A binder for this site has to cover exposed hydrophobic side chains while also accommodating the charged groups and backbone hydrogen-bonding partners beside them. The site lies on small nuclear ribonucleoprotein G from Dikarya, and the binder is a 115-residue nanobody. All structures and outcomes described here are model predictions, and none has been measured experimentally.

Target sequence: MSKAAAPDLKKYLDKQVFVQLNGSRKVYGVLRGYDIFLNIVVEDAYEEKSTGEKAPIGSAAIRGNSVIMIEALDKIA

Starting nanobody: QLQLVESGGGLVQAGGSMRLSCAASRNIGSLVTGWHRQAPGKQRELVAKIYRGDPDYADSVKGRFTISRDNTKNTVYLQMNSLKVEDTAVYYCAAAPFGYPEGYWGQGTQVTVSS

A model of the two together, with the target as the first chain:
Amino acid sequence: MSKAAAPDLKKYLDKQVFVQLNGSRKVYGVLRGYDIFLNIVVEDAYEEKSTGEKAPIGSAAIRGNSVIMIEALDKIA
Amino acid sequence: QLQLVESGGGLVQAGGSMRLSCAASRNIGSLVTGWHRQAPGKQRELVAKIYRGDPDYADSVKGRFTISRDNTKNTVYLQMNSLKVEDTAVYYCAAAPFGYPEGYWGQGTQVTVSS
């Protein structure tokens, strides 16, 4: 299971992340917020289209149940 | 300064139903609200949440539990049907602004499911 628990999300805060969403949607950006219900806020975000094109989307408020996986693109430590 | 008070817990036979209530001390319409639970020796886990009328559930409770919110009464409900022994836990009401790591928690209410 790649979905992180709330304590694990703290280590991604202010890091560049990749977020895999339901429906094969992919978002890149900086993790700026998370909550005790595992919702997240990603800023300076881009959505990768099925064509491979990356479109800027600004800030994204993402419901936790839509998140399949989150990966750090920056060194977490 | 938000206070959350749970009620409705108790002892119930497996296969039974129970409804938990969480009364909030003020308006909760802009918050994510929901329920976590903690069984003995286990980590606290998210059970259900609701935000702007949109509910979401842990896989282990989907189809058996229903979360709802009455904003006019500042109250969140968890209807628990087809209860199983593994649902035995302390259930905590919680609320937080979306994406904000600090939240408000109730004191918890015990739910015990006997076989």
């Amino acid at each position: 299971m790649s979905k992180a628990a709330a304590p694990d999300l703290k280590k991604y805060l202010d890091k560049q992340v990749f977020v895999q969403l339901n429906g094969s949607r992919k978002v890149y950006g900086v993790l700026r917020g998370y909550d005790i219900f595992l919702n997240i806020v990603v800023e300076d975000a881009y959505e990768e289209k099925s064509t491979g094109e990356k479109a800027p989307i600004g800030s994204a408020a993402i419901r936790g149940n839509s998140v399949i996986m989150i990966e750090a693109l920056d060194k977490i430590a | 300064q938000l206070q959350l008070v749970e009620s409705g817990g108790g002892l119930v036979q497996a296969g039974g139903s129970m409804r938990l209530s969480c009364a909030a001390s003020r308006n909760i319409g802009s918050l994510v609200t929901g329920w976590h639970r903690q069984a003995p020796g286990k980590q606290r886990e998210l059970v259900a949440k609701i935000y702007r009328g949109d509910p979401d559930y842990a896989d282990s409770v989907k189809g058996r539990f229903t979360i709802s919110r009455d904003n006019t009464k500042n109250t969140v409900y968890l209807q628990m049907n087809s209860l199983k022994v593994e649902d035995t836990a302390v259930y905590y009401c919680a609320a937080a602004p979306f994406g904000y790591p600090e939240g408000y928690w109730g004191q918890g209410t015990q739910v015990t499911v006997s076989s």

Residues are numbered sequentially along each chain, without an antibody numbering scheme. In the starting model, the target's loop residue F37 is surrounded by binder V32, H36, L46, K49 and A94, while its neighbour I36 meets binder A96 and W105. CDR3 runs along target Y34 and D35, and CDR2 faces target R63 and N65. Each step is compared with the parent sequence, meaning the best design up to that point.

The first step, A96->I in CDR3, ranks worse than the parent sequence. The alanine rests against target I36, whereas the isoleucine variant cannot be placed on the target with confidence. Pairing isoleucines is chemically reasonable, but a side chain that branches so near the backbone may need more room than this spot offers.

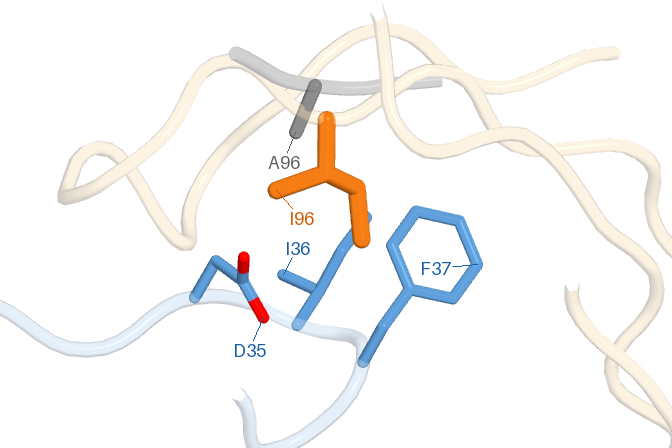
A96->I overlaid on the parent pose near target D35, I36 and F37, with the old side chain gray, the new one orange and target residues blue. Here and below, any dashes link polar atoms that lie close in one sampled model; the text counts only contacts that most of the models share.

With T33->Y in CDR1, predicted affinity decreases. The threonine only grazes target F37, and the tyrosine variant yields no reliable model of the complex. An aromatic ring could in principle stack with F37, but this position may not point it in a useful direction.

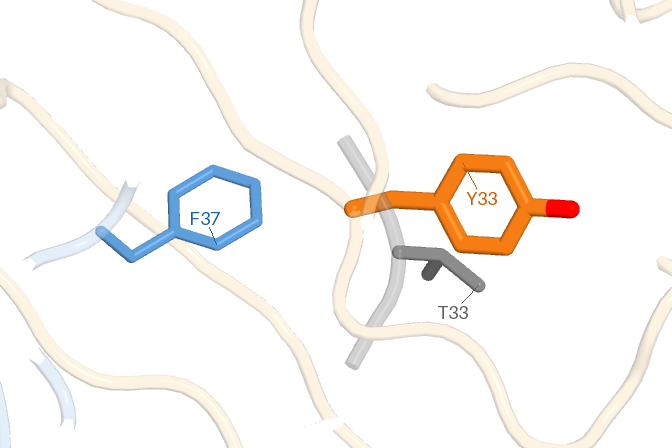
Binder T33->Y beside target F37.

The CDR3 replacement G103->M is computed to be unfavorable. The glycine lies just within reach of target I36, and with methionine the binding geometry becomes uncertain. The long side chain may overfill the gap or disturb the shape of the loop.

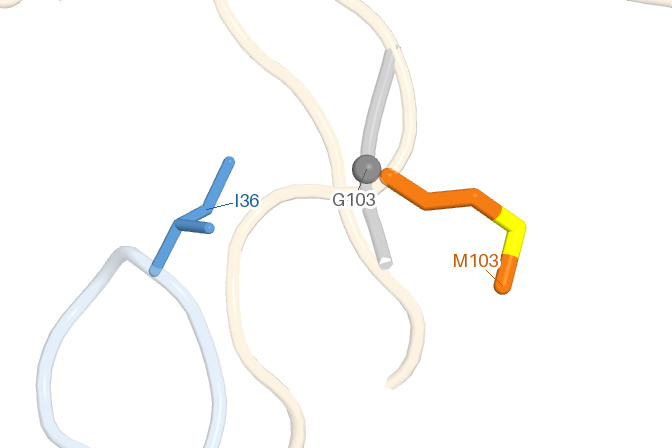
G103->M overlaid on the parent pose, with target I36.

P101->A, also in CDR3, leaves the ranking about where it was. Alanine keeps the proline's contact with target Y34 and adds a backbone hydrogen bond to it. Removing the ring frees a backbone NH but also loosens the loop, and these effects may cancel. Proline is retained.

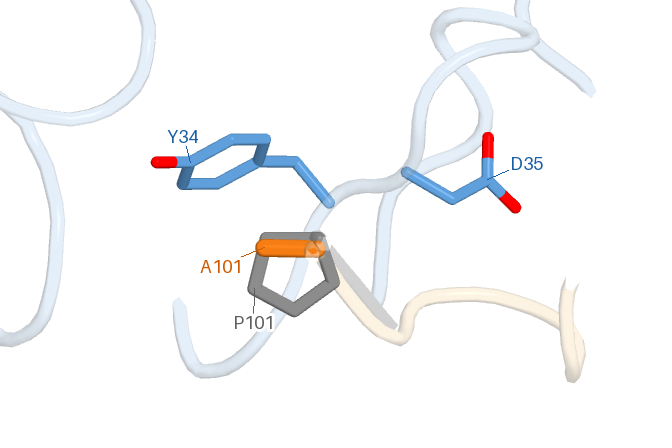
Binder P101->A next to target Y34 and D35.

Predicted affinity is essentially unchanged by G99->T in CDR3. The backbone hydrogen bonds to target Y34 and D35 survive, and threonine adds packing against target N39, I40 and V41. However, binder F98 loses its contact with V41, which suggests that the threonine partly takes over surface its neighbour already covers. The replacement is not carried forward.

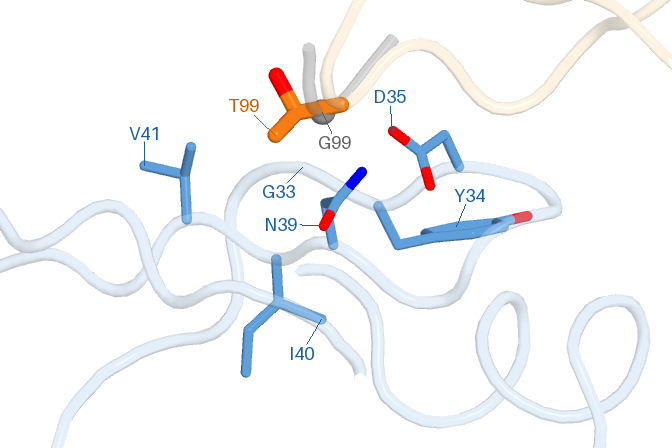
G99->T among target Y34, D35, N39, I40 and V41.

Next door, F98->L makes the modelled interface deteriorate. Phenylalanine spreads across the target's strand residues N39, V41 and A61, while the leucine variant has no dependable placement. Leucine is hydrophobic too, so the reach and flat face of the ring probably matter.

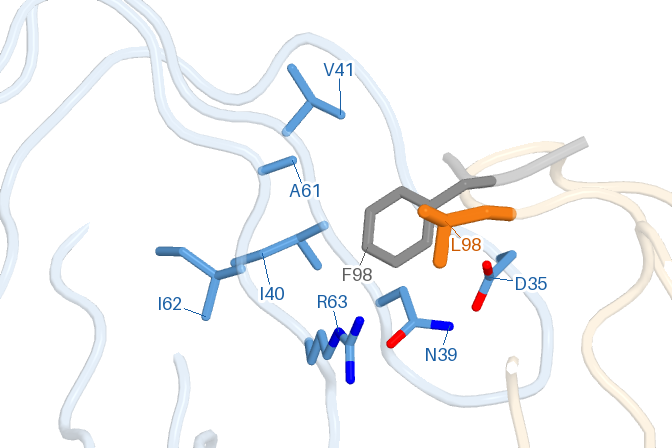
F98->L facing target N39, V41, A61 and R63.

G99->W ranks worse. Glycine brings the binder backbone close enough to bond with target Y34 and D35, but with tryptophan the model cannot settle on a binding mode. Since threonine is tolerated here, the likely problem is the bulk of the indole in a space shared with binder F98.

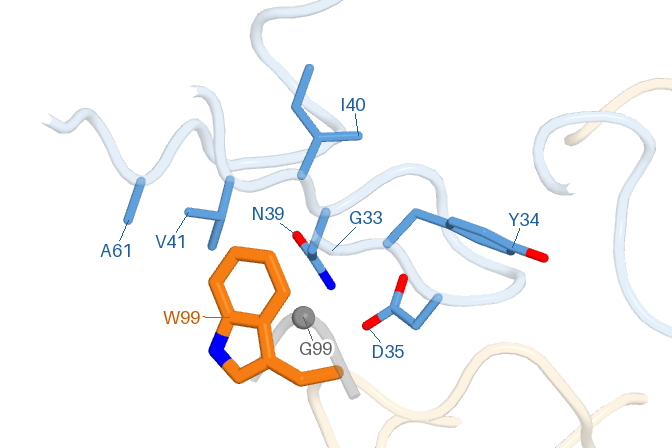
G99->W near target Y34, D35, N39 and V41.

For F98->Y, predicted affinity decreases. The parent's ring lies on target N39, V41 and A61, and adding a hydroxyl is enough to leave the complex poorly defined. That group may be crowded, or buried without a hydrogen-bond partner. Together with the leucine result, this points to a close fit for phenylalanine.

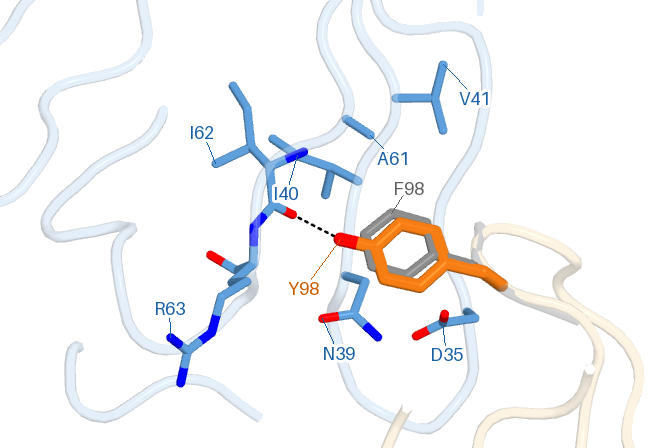
F98->Y with target N39, V41, A61 and R63.

The step Y100->W in CDR3 is computed to be unfavorable. Tyrosine engages target Y34 through a backbone hydrogen bond, which tryptophan could equally make, yet the variant gives no trustworthy pose. The contacts do not explain this result.

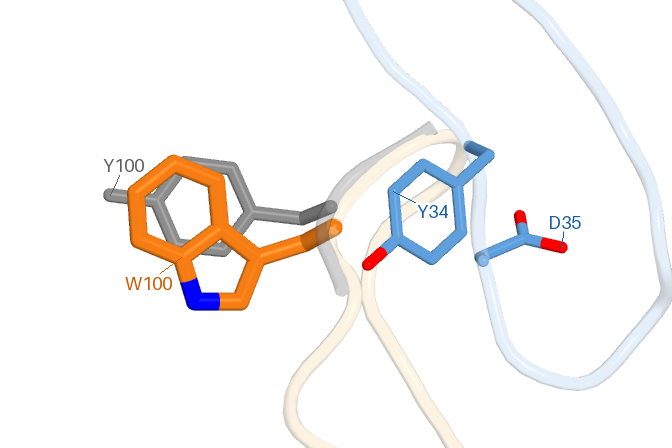
Binder Y100->W alongside target Y34 and D35.

After G34->M in CDR1, the modelled interface deteriorates. Binder G34 makes only marginal contact with target F37, and the methionine variant is not reliably positioned. The space beside the glycine may be room that F37 or the surrounding binder side chains need.

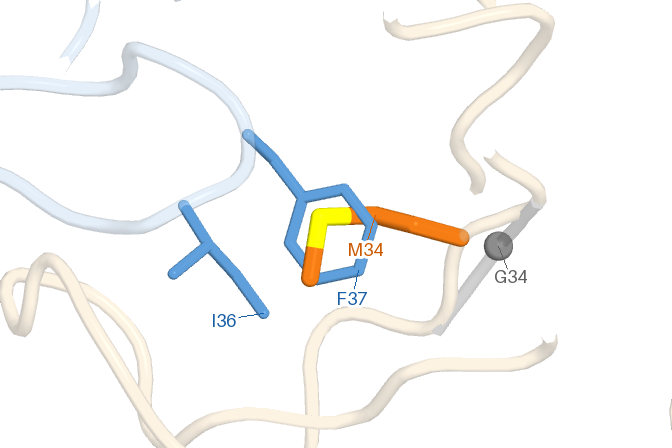
G34->M overlaid on the parent pose, with target I36 and F37.

D56->K, a charge reversal in CDR2, decreases predicted affinity. The aspartate lies against target N65, while the contacts of the lysine cannot be established. Target R63 is nearby, so bringing more positive charge toward it is a plausible cause.

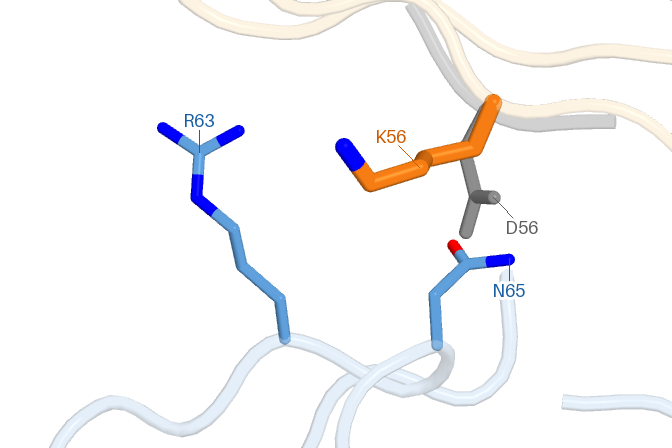
D56->K near target R63 and N65.

A94->F, at the base of CDR3, ranks worse. The alanine's methyl group forms part of the cradle for target F37, and no convincing complex emerges with phenylalanine. A binder ring here probably competes for the space that the target's ring occupies.

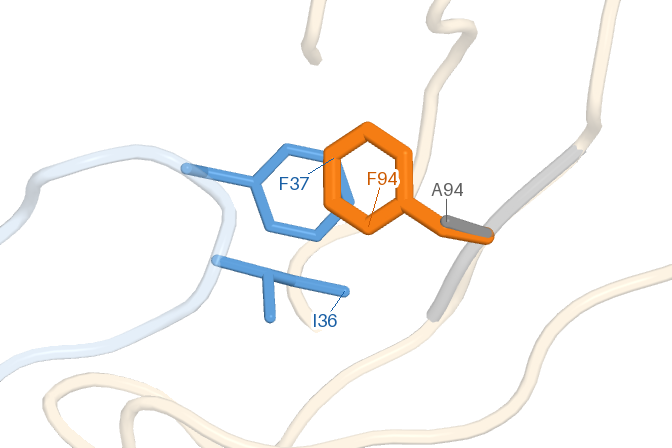
A94->F overlaid on the parent pose beside target I36 and F37.

Made together, A96->L and Y100->W rank about level with the parent sequence. The nanobody, however, sits in a different pose. Position 96 leaves target I36 and only brushes Q16, while W100 trades the backbone bond to target Y34 for packing on target Y28, Y46 and K54. The tie therefore gives no evidence that leucine makes tryptophan acceptable at the original site. Neither replacement is kept.

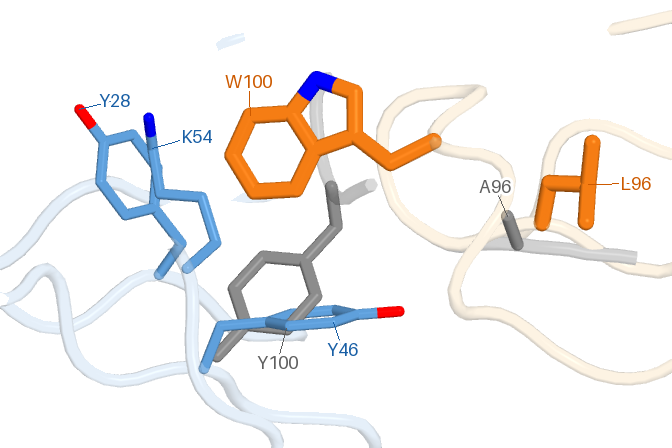
A96->L and Y100->W with target Y28, Y46 and K54, the parent binder overlaid on the new pose.

G34->Y in the binder is computed to be unfavorable. Where glycine lightly touches target F37, tyrosine leaves the nanobody without a well-defined placement. Both a flexible chain and an aromatic ring have now fared badly here, which suggests that size is the obstacle.

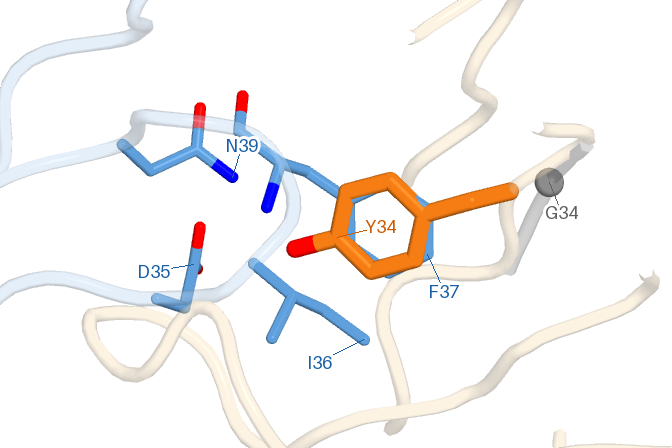
Binder G34->Y overlaid on the parent pose, with target D35, I36, F37 and N39.

With Y100->K, predicted affinity increases. Lysine keeps the backbone hydrogen bond to target Y34, and the new contacts appear elsewhere, around target R63: the backbone of binder Y51 hydrogen-bonds to it, and binder D54 and F98 pack against it. Target D35 is close to the lysine, but no salt bridge is seen. The benefit may be indirect, with a flexible polar side chain letting the nanobody seat itself a little differently. This variant becomes the parent sequence.

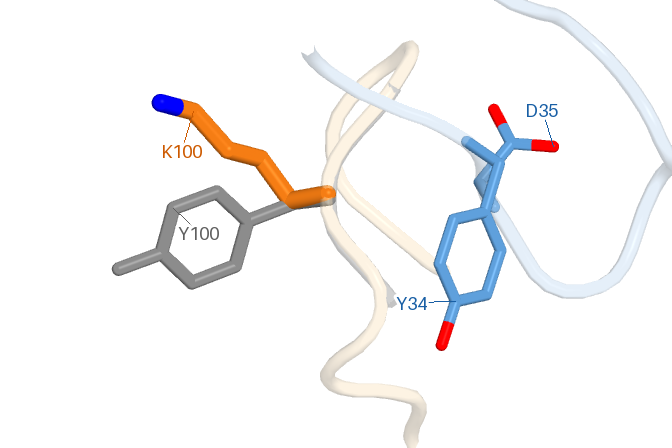
Binder Y100->K beside target Y34 and D35.

On that background, G99->L ranks worse. Glycine supplies backbone bonds to target Y34 and D35, and the leucine complex is too uncertain to interpret. The result agrees with the earlier steps at this position, where there seems to be room for threonine but not for larger side chains.

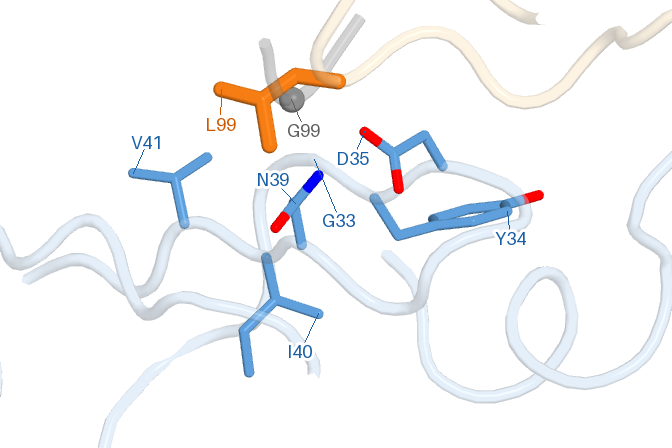
G99->L among target Y34, D35, N39, I40 and V41.

When P97->K and G103->A are combined in CDR3, the modelled interface improves. Like the proline before it, K97 only skims target D35, so there is no salt bridge to credit. A103 now packs against target I36, as does binder H36, while binder A96 loses that contact. A methyl group may fit at 103 where methionine does not, but neither replacement is tested alone, so the gain belongs to the pair. Both join K100 in the parent sequence.

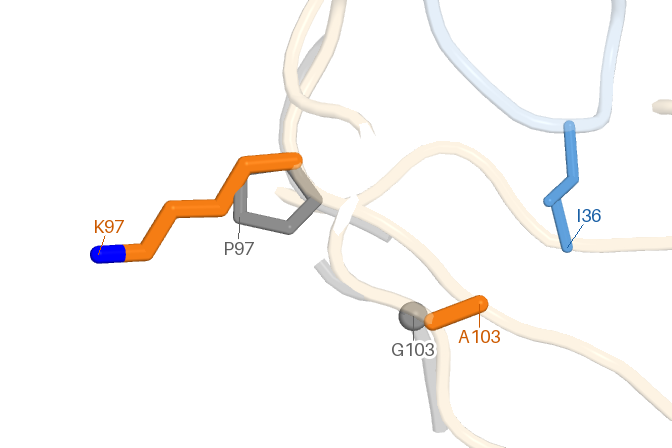
P97->K and G103->A, shown with target I36.

K49->S in CDR2 is computed to be favorable. Serine keeps the packing on target F37 and exchanges the lysine's hydrogen bond to target N39 for one to R63. Binder Y51 gains packing on R63, D54 gains a backbone hydrogen bond to it, and D56 bonds to the backbone of target N65. In the starting model the lysine sits close to the like-charged R63, so a short, neutral side chain plausibly lets the arginine settle against CDR2. The replacement is kept.

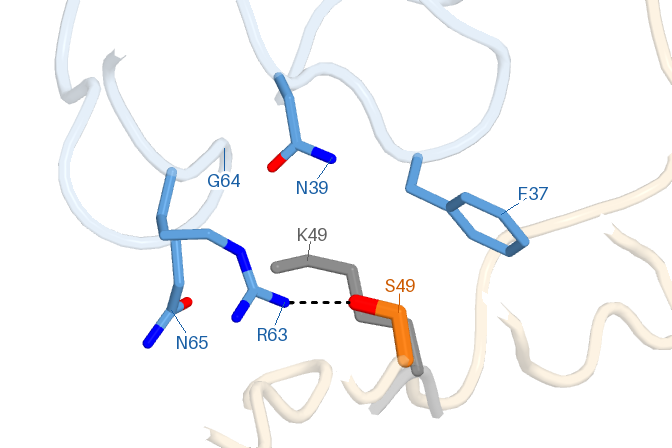
K49->S with target F37, N39, R63 and N65.

The best design overall carries K49->S, P97->K, Y100->K and G103->A. It ranks far better than the starting nanobody, and its interface is predicted with confidence.

Final sequence: QLQLVESGGGLVQAGGSMRLSCAASRNIGSLVTGWHRQAPGKQRELVASIYRGDPDYADSVKGRFTISRDNTKNTVYLQMNSLKVEDTAVYYCAAAKFGKPEAYWGQGTQVTVSS

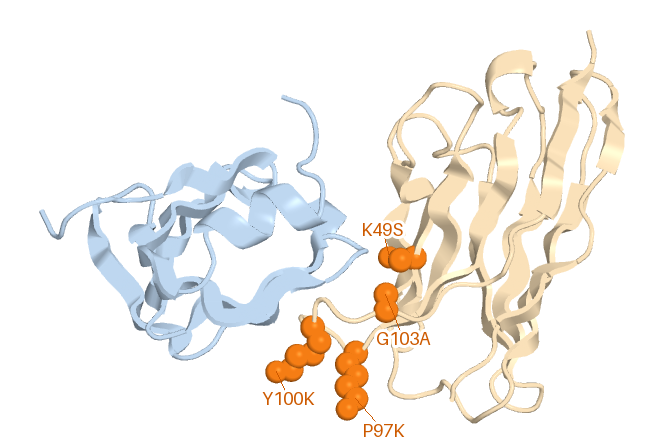
The whole final complex, with the target pale blue, the binder pale orange and the side chains that differ from the start as orange spheres.

The predictions favor a binder that leaves room for the target's hydrophobic loop. Target F37 is held by binder V32, H36, L46, S49 and A94, and target I36 by binder H36, A103 and W105. Small residues are preferred at binder positions 33, 34, 94, 96 and 103, where each bulky replacement made alone ranks worse. Those variants give no reliable structures, so crowding remains an inference.

Along the target's strands, the models favor phenylalanine at binder position 98 over leucine or tyrosine, covering target N39, V41 and A61. The backbone of binder residues 99 and 100 pairs with target Y34. Position 99 accepts glycine or threonine but not leucine or tryptophan, and at 100 lysine ranks above both aromatic residues tried. Proline and alanine serve about equally at 101, while lysine at 97 is supported only in combination with A103.

Around target R63, the predictions favor neutral and acidic partners on the binder: a small hydrogen-bonding residue at 49, Y51 and F98 for packing, and D54 and D56, which both form salt bridges with the arginine in the final model. The main things to avoid are positive charge at binder positions 49 and 56 and large side chains added around target I36 and F37.